Target, an EthD domain-containing protein: MIKFAYMINRIDGISYDEFVDYHRQRHAPLFTSIPEARQYVRKYAVSHPVPAPGYPVPAFDGMTEIWFDSWEDINNFFSSANYKELVQPDERTFVDHDSVAVMVTEEKVIIS
Starting binder, an antibody Fv with heavy and light variable domains: VH: EVQLVESGGGLVQPGGSLRLSCAASGFTDDTNAMHWVRQAPGKGLEWVGLILSYIDLIIYDPKFQDRATISADNSKNTAYLQMNSLRAEDTAVYYCARSKRNYLAYWGQGTLVTVSS VL: DIQMTQSPSSLSASVGDRVTITCRASRDIIYGINWYQQKPGKAPKVLIYYTNRLYEGVPSRFSGSGSGTDYTLTISSLQPEDFATYYCLQYYSSPRTFGQGTKVEIK

This is the structural model for those sequences.
């Protein structure tokens, strides 16, 4: 199983709460609504920083993790028409794409 | 040289309506939010709301949402604040301000709205 | 809503004095706060963003500190042009909220 991890920052002008609300209430439902998400995506999680006294100021406003069965499925999903026409444009409305960081990883669970 | 100029203030009766304008000039290719902030005479600053017009995002302080409408005309580089059902407590200088990242970087000089019988 | 409480509401100080203004948020904030200066009859202008970063052209006598709920603006050596009202702003949550303001008067 392959995990796509996507670290994101909000666009200029919006507050953190506005970013979190849009991500969870608008973007995530859009992401799950396309047929290709049902076909290829095995797990989908969004994470957002909380106040953490004693830790550094977060370098990112959020993290999206998406699990797929294979590299081929990642490629098929992100090249799909509905992703490119519906999901990707919506990302540009709230995500600063110049500061994103991406990893495609093989996850090994050490403690469960 | 960047400028924000508010207009449309003046005297209005209680229950009346007013539309304020914020004309922006000197900004290059800009996706930053335009905010409305007001200040009653002798009082502090109060955030009203914002617009990010290129994505049609509008956010209000909930206490204004039922009688305020923020809009923009990108062809004129102008944002608007429509206030309805005005009360005496709405008497204030109304500023527009343009944000950068998470702060209000540029401010207009304000326009006075007086709500009085 | 996050309430921002400034103190003191006013103060008088002499030129050259060190001035400290505090701002307390009603709950923890990520990314800090902003400070604004407003002179009578003028629009506010930004002094500090992200708690401690000076805006372009702001004199180095201004500094900010704090985290979580407690934030401070310091003027290390007060100058005559620093007569103003100072506001903190949280931009972490909607609605954005200002403190009530602190008026700084020169003796």
């Amino acid at each position: 199983m392959i995990k796509f991890a996507y670290m994101i920052n909000r666009i200029d002008g919006i507050s953190y709460d506005e970013f979190v609300d849009y991500h969870r209430q608008r973007h995530a439902p859009l992401f799950t609504s396309i047929p290709e998400a049902r076909q290829y995506v095995r797990k989908y999680a969004v994470s957002h920083p909380v106040p953490a006294p004693g830790y550094p100021v977060p370098a990112f406003d959020g993290m999206t993790e998406i699990w797929f069965d294979s590299w081929e499925d990642i490629n098929n999903f992100f090249s799909s028409a509905n992703y490119k026409e519906l999901v990707q444009p919506d990302e540009r409305t709230f995500v600063d794409h110049d500061s994103v960081a991406v990893m495609v990883t093989e996850e090994k669970v050490i403690i469960s | 040289e960047v400028q924000l100029v508010e207009s449309g203030g003046g005297l209005v009766q209680p229950g009346g309506s007013l539309r304020l304008s914020c004309a922006a000039s000197g900004f290059t290719d800009d996706t930053n939010a335009m905010h409305w902030v007001r200040q009653a005479p002798g009082k502090g600053l109060e955030w009203v709301g914002l617009i990010l017009s290129y994505i049609d995002l509008i956010i209000y302080d909930p206490k204004f949402q039922d009688r305020a409408t923020i809009s923009a005309d990108n062809s004129k580089n102008t944002a608007y604040l429509q206030m309805n059902s005005l009360r005496a407590e709405d008497t204030a200088v109304y500023y527009c301000a343009r944000s950068k990242r998470n702060y209000l970087a540029y401010w207009g000089q304000g326009t006075l709205v007086t709500v009085s019988s | 809503d996050i309430q921002m409480t400034q103190s003191p509401s006013s103060l008088s100080a002499s030129v050259g004095d060190r001035v400290t203004i505090t701002c307390r948020a009603s709950r923890d904030i990520i990314y800090g706060i902003n400070w604004y200066q407003q002179k009578p009859g003028k629009a506010p202008k930004v002094l500090i963003y992200y708690t401690n970063r000076l805006y372009e052209g702001v004199p180095s006598r201004f500094s900010g500190s704090g985290s979580g709920t407690d934030y401070t603006l310091t003027i290390s050596s007060l100058q005559p042009e620093d007569f103003a009202t100072y506001y903190c702003l949280q931009y972490y949550s909607s609605p954005r909220t200002f403190g009530q303001g602190t008026k700084v008067e020169i003796k």

Residues were numbered sequentially along each chain. The site was a patch of the target built from the loop R10 to S15, the helical residues Y16, D17 and E18 just after it, the proline-rich stretches P49 to P53 and V57 to F60, and D61, R92 and T93 nearby. It mixed acidic, greasy and backbone-exposed surfaces. In the starting design, the light chain covered the prolines with I30 and Y31 and reached the acidic helix start with R27, S93, S94 and R96. The heavy chain added I55 against T93, I59 against E18 and a backbone pairing between R101 and G13.

Every effect on binding given here was calculated from modelled interfaces; neither the structures nor the outcomes were measured at the bench. Each mutant was compared with the incumbent, the best design so far, which at first was the starting antibody.

The first mutant carried two replacements, heavy N32→Q in CDR-H1 and light Y31→G in CDR-L1. Together they were predicted to weaken binding sharply. Heavy N32 had only grazed the target's D12, whereas light Y31 had rested on Y16, V57 and P58 and hydrogen-bonded to D61. Neither new residue could be placed reliably. Glycine has no side chain to replace the tyrosine ring, a likely part of the loss, though the pair was not separated.

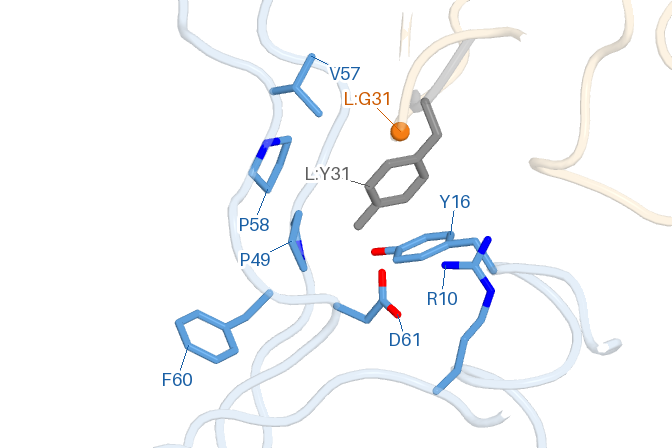
Close-up of light Y31→G, with the old side chain gray, the new one orange and the target's residues, including Y16, V57, P58 and D61, blue. These views use one predicted model apiece and draw its polar contacts as dashes; the description keeps to bonds found in a majority of the models.

Next came light I30→F in CDR-L1 with light R53→K in CDR-L2. Predicted affinity fell steeply. I30 had nestled among the target's Y16, P49, V50, P51 and P58, while R53 had no steady partner. Neither F30 nor K53 settled into a dependable position. The bulkier aromatic ring perhaps suited this greasy patch less well than isoleucine, but the shared trial leaves that open.

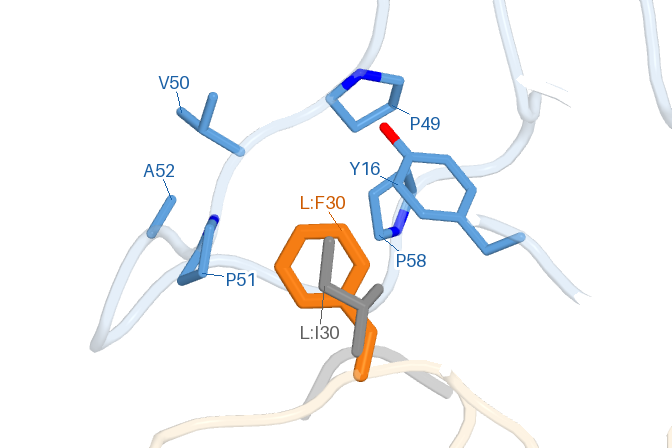
Close-up of light I30→F, with the target's Y16, P49, V50, P51, A52 and P58.

Light I30→V was then made alone. This replacement was predicted to be damaging, by a plain margin. Valine is also greasy but slightly smaller, and the model gave it no trustworthy placement against Y16 and the prolines that I30 had covered. The loss of a little nonpolar bulk may be enough to explain the drop.

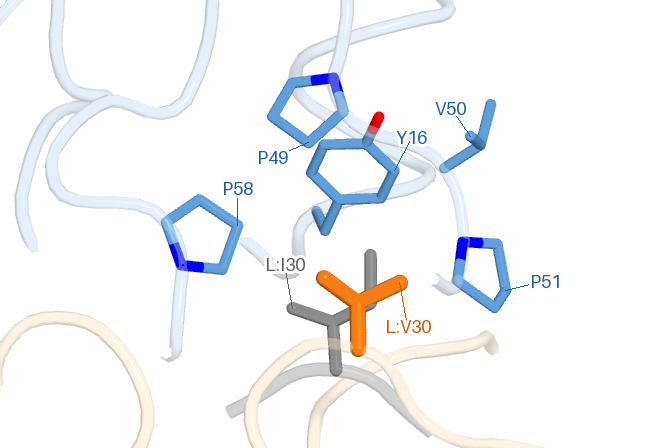
Close-up of light I30→V, with the target's Y16, P49, V50, P51 and P58.

The following mutant held light Y91→S, in CDR-L3. It was expected to reduce affinity greatly. The Y91 side chain had hydrogen-bonded to the backbone of the target's G13 and lain against G13 and S15; S91 had no reliable pose from which to do either. Serine keeps a hydroxyl but lacks the aromatic surface, which probably mattered here.

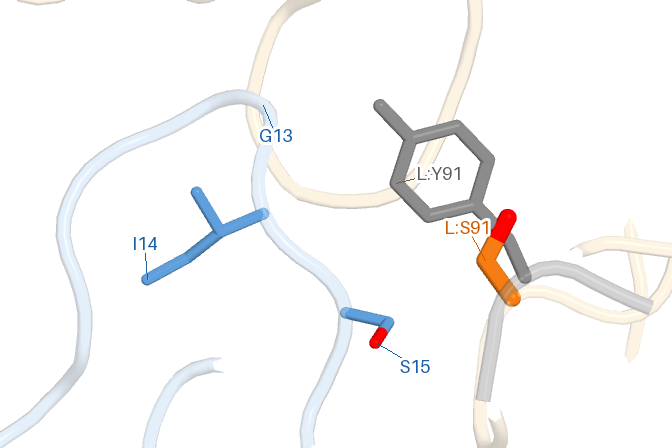
Close-up of light Y91→S, with the target's G13, I14 and S15.

Heavy A33→T in CDR-H1 was paired with light R96→E in CDR-L3. Binding was predicted to weaken by a large margin. A33 had merely skimmed G13, but R96 had formed a salt bridge with the target's E18, hydrogen-bonded to the backbone of G13 and covered S15. Both new side chains were left without a confident position. Glutamate would bring a negative charge towards E18, so repulsion is a reasonable suspicion, with any share from T33 unresolved.

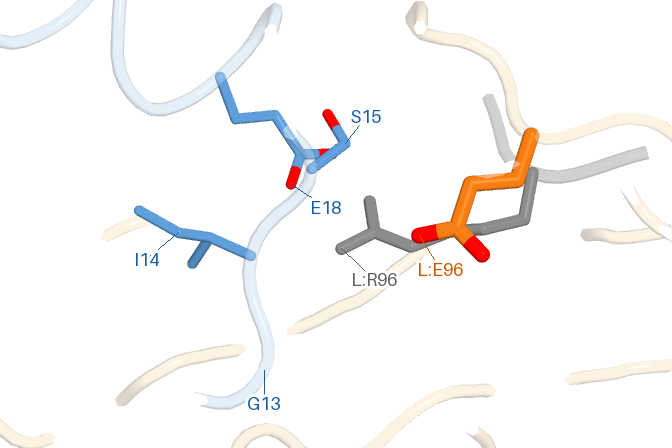
Close-up of light R96→E, with the target's G13, I14, S15 and E18.

Two CDR-L3 replacements, light Y92→W and light S94→Y, were combined in the next mutant. The pair was predicted to be highly damaging. Y92 had paired backbone to backbone with the target's Y16 and D17 and set its ring on Y16; S94 had hydrogen-bonded to E18 and touched it closely. Neither W92 nor Y94 was placed with confidence. Both newcomers are larger, so crowding may have contributed.

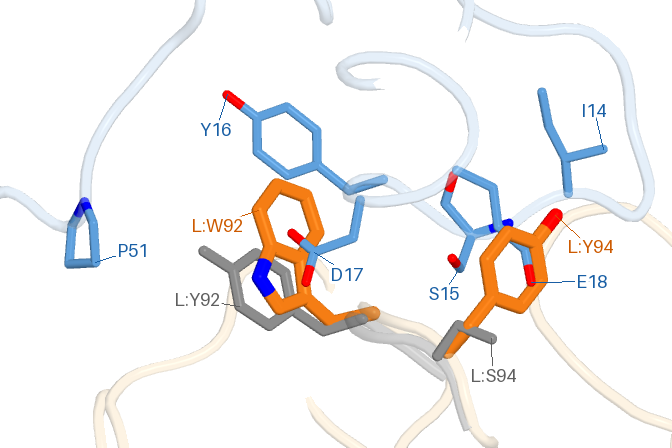
Light Y92→W and S94→Y laid onto the earlier design's pose, with the target's I14, S15, Y16, D17, E18 and P51.

Light Y92→W was also tested by itself. Predicted affinity fell clearly, though less severely than in the double mutant, so adding Y94 appeared to deepen the loss. W92 again lacked a dependable pose against Y16 and D17. Tryptophan preserves aromaticity but adds bulk, and that extra size is the likelier difficulty.

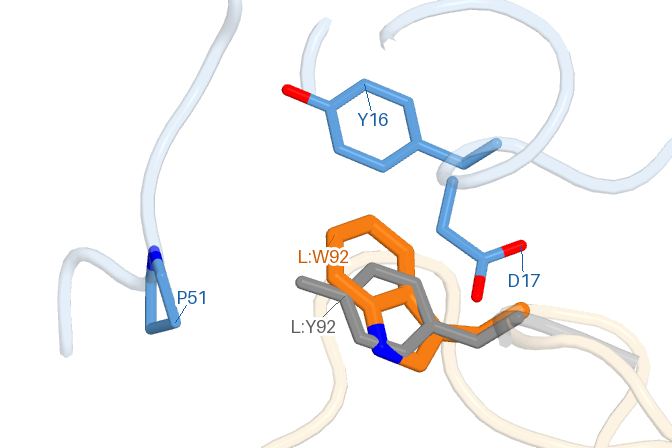
Close-up of light Y92→W, with the target's Y16, D17 and P51.

Another mutant joined heavy I59→D in CDR-H2 to light Y91→L in CDR-L3. Together they were expected to reduce affinity severely. I59 had rested on the target's E18, and Y91 had served G13 and S15 as before; neither replacement gained a reliable position. Aspartate near E18 would set like charges together, while leucine lacks tyrosine's hydroxyl and ring. Either change could have hurt.

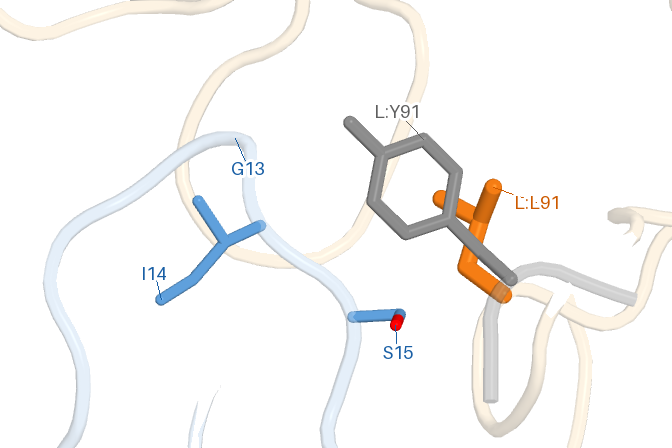
Close-up of light Y91→L, with the target's G13, I14 and S15.

Light Y92 was then replaced by lysine, Y92→K. The change was predicted to weaken binding drastically. A positive charge might seem welcome beside the target's D17, yet K92 was not confidently positioned there. Lysine cannot replace the aromatic face that had lain on Y16, which may outweigh any attraction to the acid.

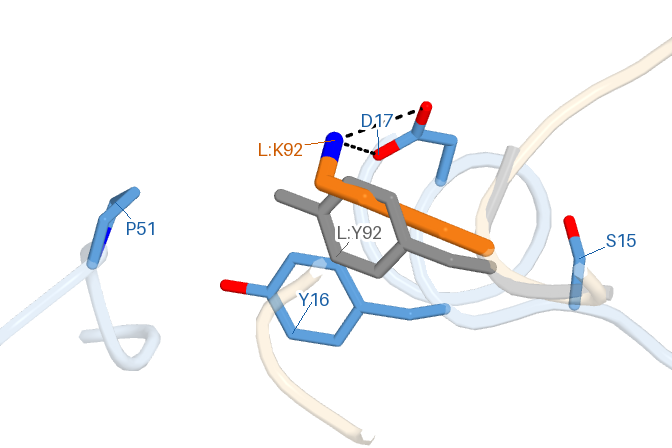
Close-up of light Y92→K, with the target's S15, Y16, D17 and P51.

Light Y91→W and light S93→N, both in CDR-L3, were introduced together. Predicted affinity was essentially unchanged, and the incumbent was kept. W91 still covered the target's G13 and S15, but its side-chain hydrogen bond moved from the backbone of G13 to that of I14. N93 lay against D17, where S93 had hydrogen-bonded to it. Retaining an aromatic residue at 91 plausibly helped the pair to be tolerated.

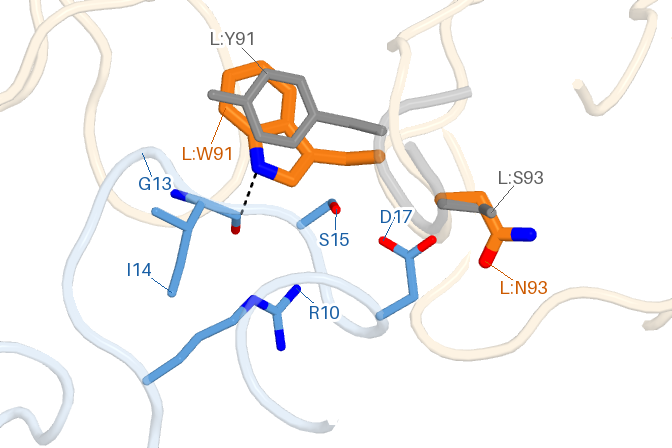
Close-up of light Y91→W and S93→N, with the target's R10, G13, I14, S15 and D17.

In CDR-H1, heavy T31→S was made alone. This one was predicted to be advantageous, and S31 was carried forward in the new incumbent. T31 had no lasting contact with the target, and S31 only brushed D12. The two residues are chemically close, and so slight a contact does not really explain the gain.

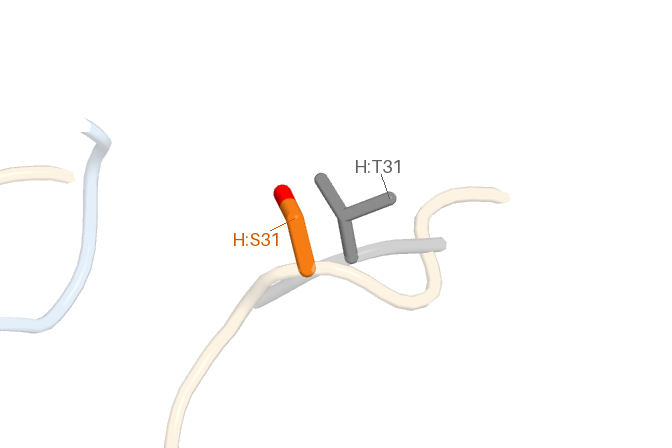
Close-up of heavy T31→S, where no target residue is near enough to be drawn.

On that background, light S94→N was tried in CDR-L3. It was predicted to be strongly damaging. S94 had hydrogen-bonded to the target's E18 and rested on it, but N94 had no convincing pose. Asparagine is polar too, so polarity alone was evidently not enough; its larger side chain may have fitted poorly.

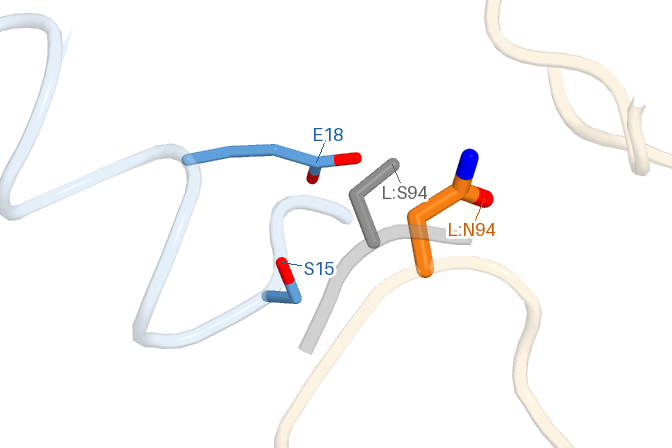
Close-up of light S94→N, with the target's S15 and E18.

The next mutant combined heavy R101→K in CDR-H3 with light G32→N in CDR-L1. Together they were expected to enhance affinity greatly, and both joined heavy S31 in the incumbent. K101 gave up the backbone pairing with the target's G13 and only skirted D12. N32 of the light chain, where glycine had made no steady contact, hydrogen-bonded to R10 and lay on Y16. The whole pose also shifted: heavy N32 and the backbone of heavy A33 now hydrogen-bonded to D12, and the heavy Y54 side chain to the backbone of R92. In exchange, light I30 left P58, and light Y31 lost Y16 and D61. The new polar contacts may account for the gain, but it cannot be divided between the two replacements.

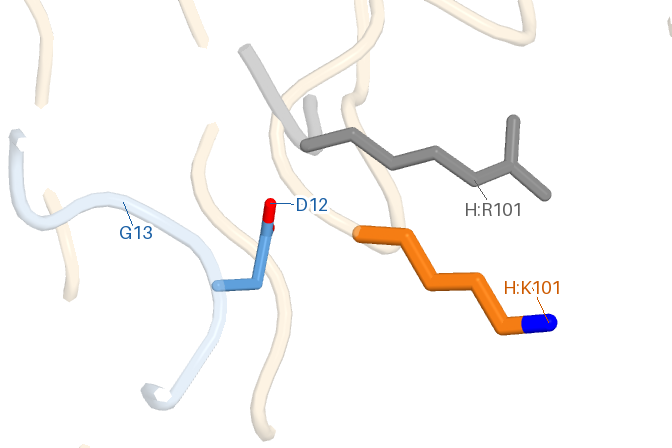
Close-up of heavy R101→K, with the target's D12 and G13.

Light Y31→H followed, in CDR-L1. Binding was predicted to weaken markedly. In the shifted pose, Y31 had covered the target's P51, V57 and P58 and hydrogen-bonded to the backbone of A52. H31 kept only V57 and P58, and heavy I55 also lost I11. The smaller, more polar ring probably suited the proline surface less well.

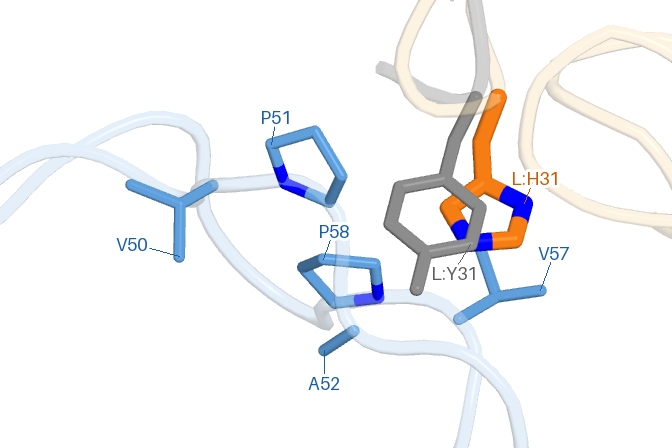
Close-up of light Y31→H, with the target's V50, P51, A52, V57 and P58.

Heavy L57→F and light Y50→G, both in CDR-H2 and CDR-L2 respectively, were combined. Their joint effect was a steep fall in predicted affinity. L57 had just grazed the target's G13 and I14, whereas Y50 had rested on V57 and P58. Neither replacement was confidently placed. Glycine removes all of Y50's nonpolar cover, a probable cost, although F57 was never tested apart from it.

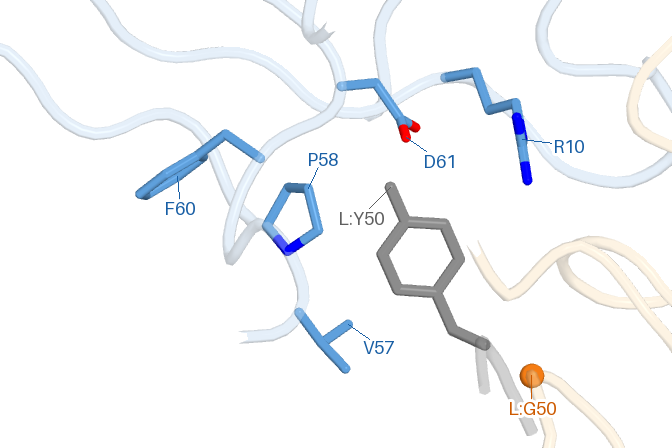
Close-up of light Y50→G, with the target's R10, V57, P58, F60 and D61.

Light N52→S altered CDR-L2 alone. It was predicted to be tolerated, with no meaningful change, so N52 stayed. The asparagine had lain against the target's V57, and the shorter serine only just reached it. That contact seemingly contributed little.

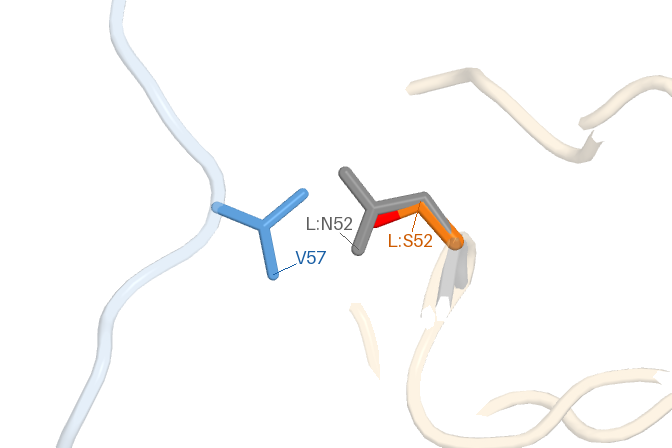
Close-up of light N52→S, with the target's V57.

Heavy L52→I in CDR-H2 was joined with light R96→G in CDR-L3. The pair was predicted to weaken binding, plainly rather than drastically. I52 settled on the target's G13, where L52 had skimmed I11, D12 and G13, but G96 lost the side-chain hydrogen bond to the backbone of G13. The backbone of heavy K100 gained a hydrogen bond to D12, while heavy Y54 lost R92 and heavy I55 lost I11 and T93. The missing arginine side chain may have contributed, but the effects were not separated.

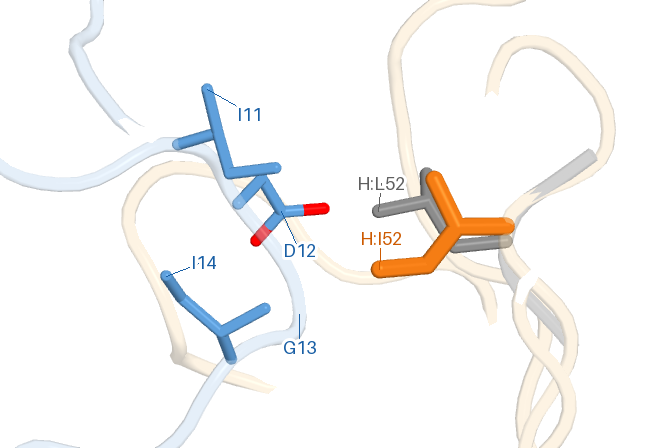
Close-up of heavy L52→I, with the target's I11, D12, G13 and I14.

The overall best was therefore the incumbent with heavy S31, heavy K101 and light N32, predicted to bind far more strongly than the starting antibody.

Final binder, heavy and light variable domains: VH: EVQLVESGGGLVQPGGSLRLSCAASGFTDDSNAMHWVRQAPGKGLEWVGLILSYIDLIIYDPKFQDRATISADNSKNTAYLQMNSLRAEDTAVYYCARSKKNYLAYWGQGTLVTVSS VL: DIQMTQSPSSLSASVGDRVTITCRASRDIIYNINWYQQKPGKAPKVLIYYTNRLYEGVPSRFSGSGSGTDYTLTISSLQPEDFATYYCLQYYSSPRTFGQGTKVEIK

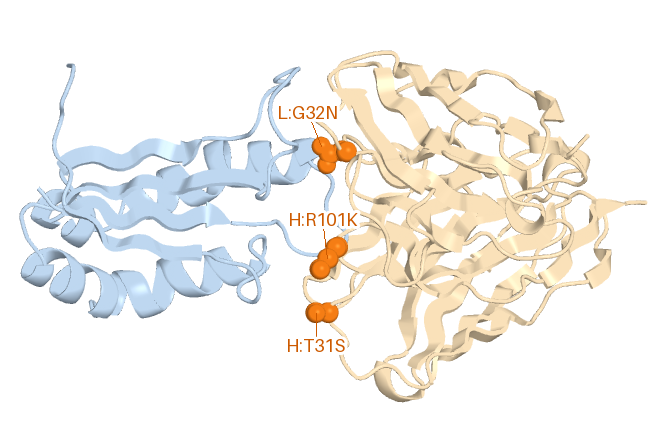
The whole final complex, with the target pale blue, the binder pale orange and the side chains that differ from the start shown as orange spheres.

The predictions favor a light chain that does most of the covering. Position 30 wants isoleucine against Y16 and the P49 to P51 stretch: valine alone was worse, and phenylalanine failed in company with K53. Position 31 wants tyrosine over P51, V57 and P58; histidine alone was costly. Y50 probably helps on the same surface, though its only test was shared. Position 92 favors tyrosine beside Y16 and D17, over both tryptophan and lysine. Position 91 seems to want an aromatic residue, since tryptophan was tolerated alongside N93 while serine was not. At 94, small serine suits E18 better than asparagine. R96 looks worth keeping for G13, but both of its losses came in paired mutants.

On the heavy chain, polar groups that meet D12 and a tyrosine that reaches the backbone of R92 accompany the best prediction. Light N32, facing R10 and Y16, came with that gain, but shares the credit with heavy K101. S31 is favored for reasons the contacts leave unclear, and light N52 has some freedom. What to avoid, on these predictions, is trimming the greasy and aromatic light-chain contacts, enlarging S94, or placing negative charge near E18, the last being a cautious lesson from paired replacements.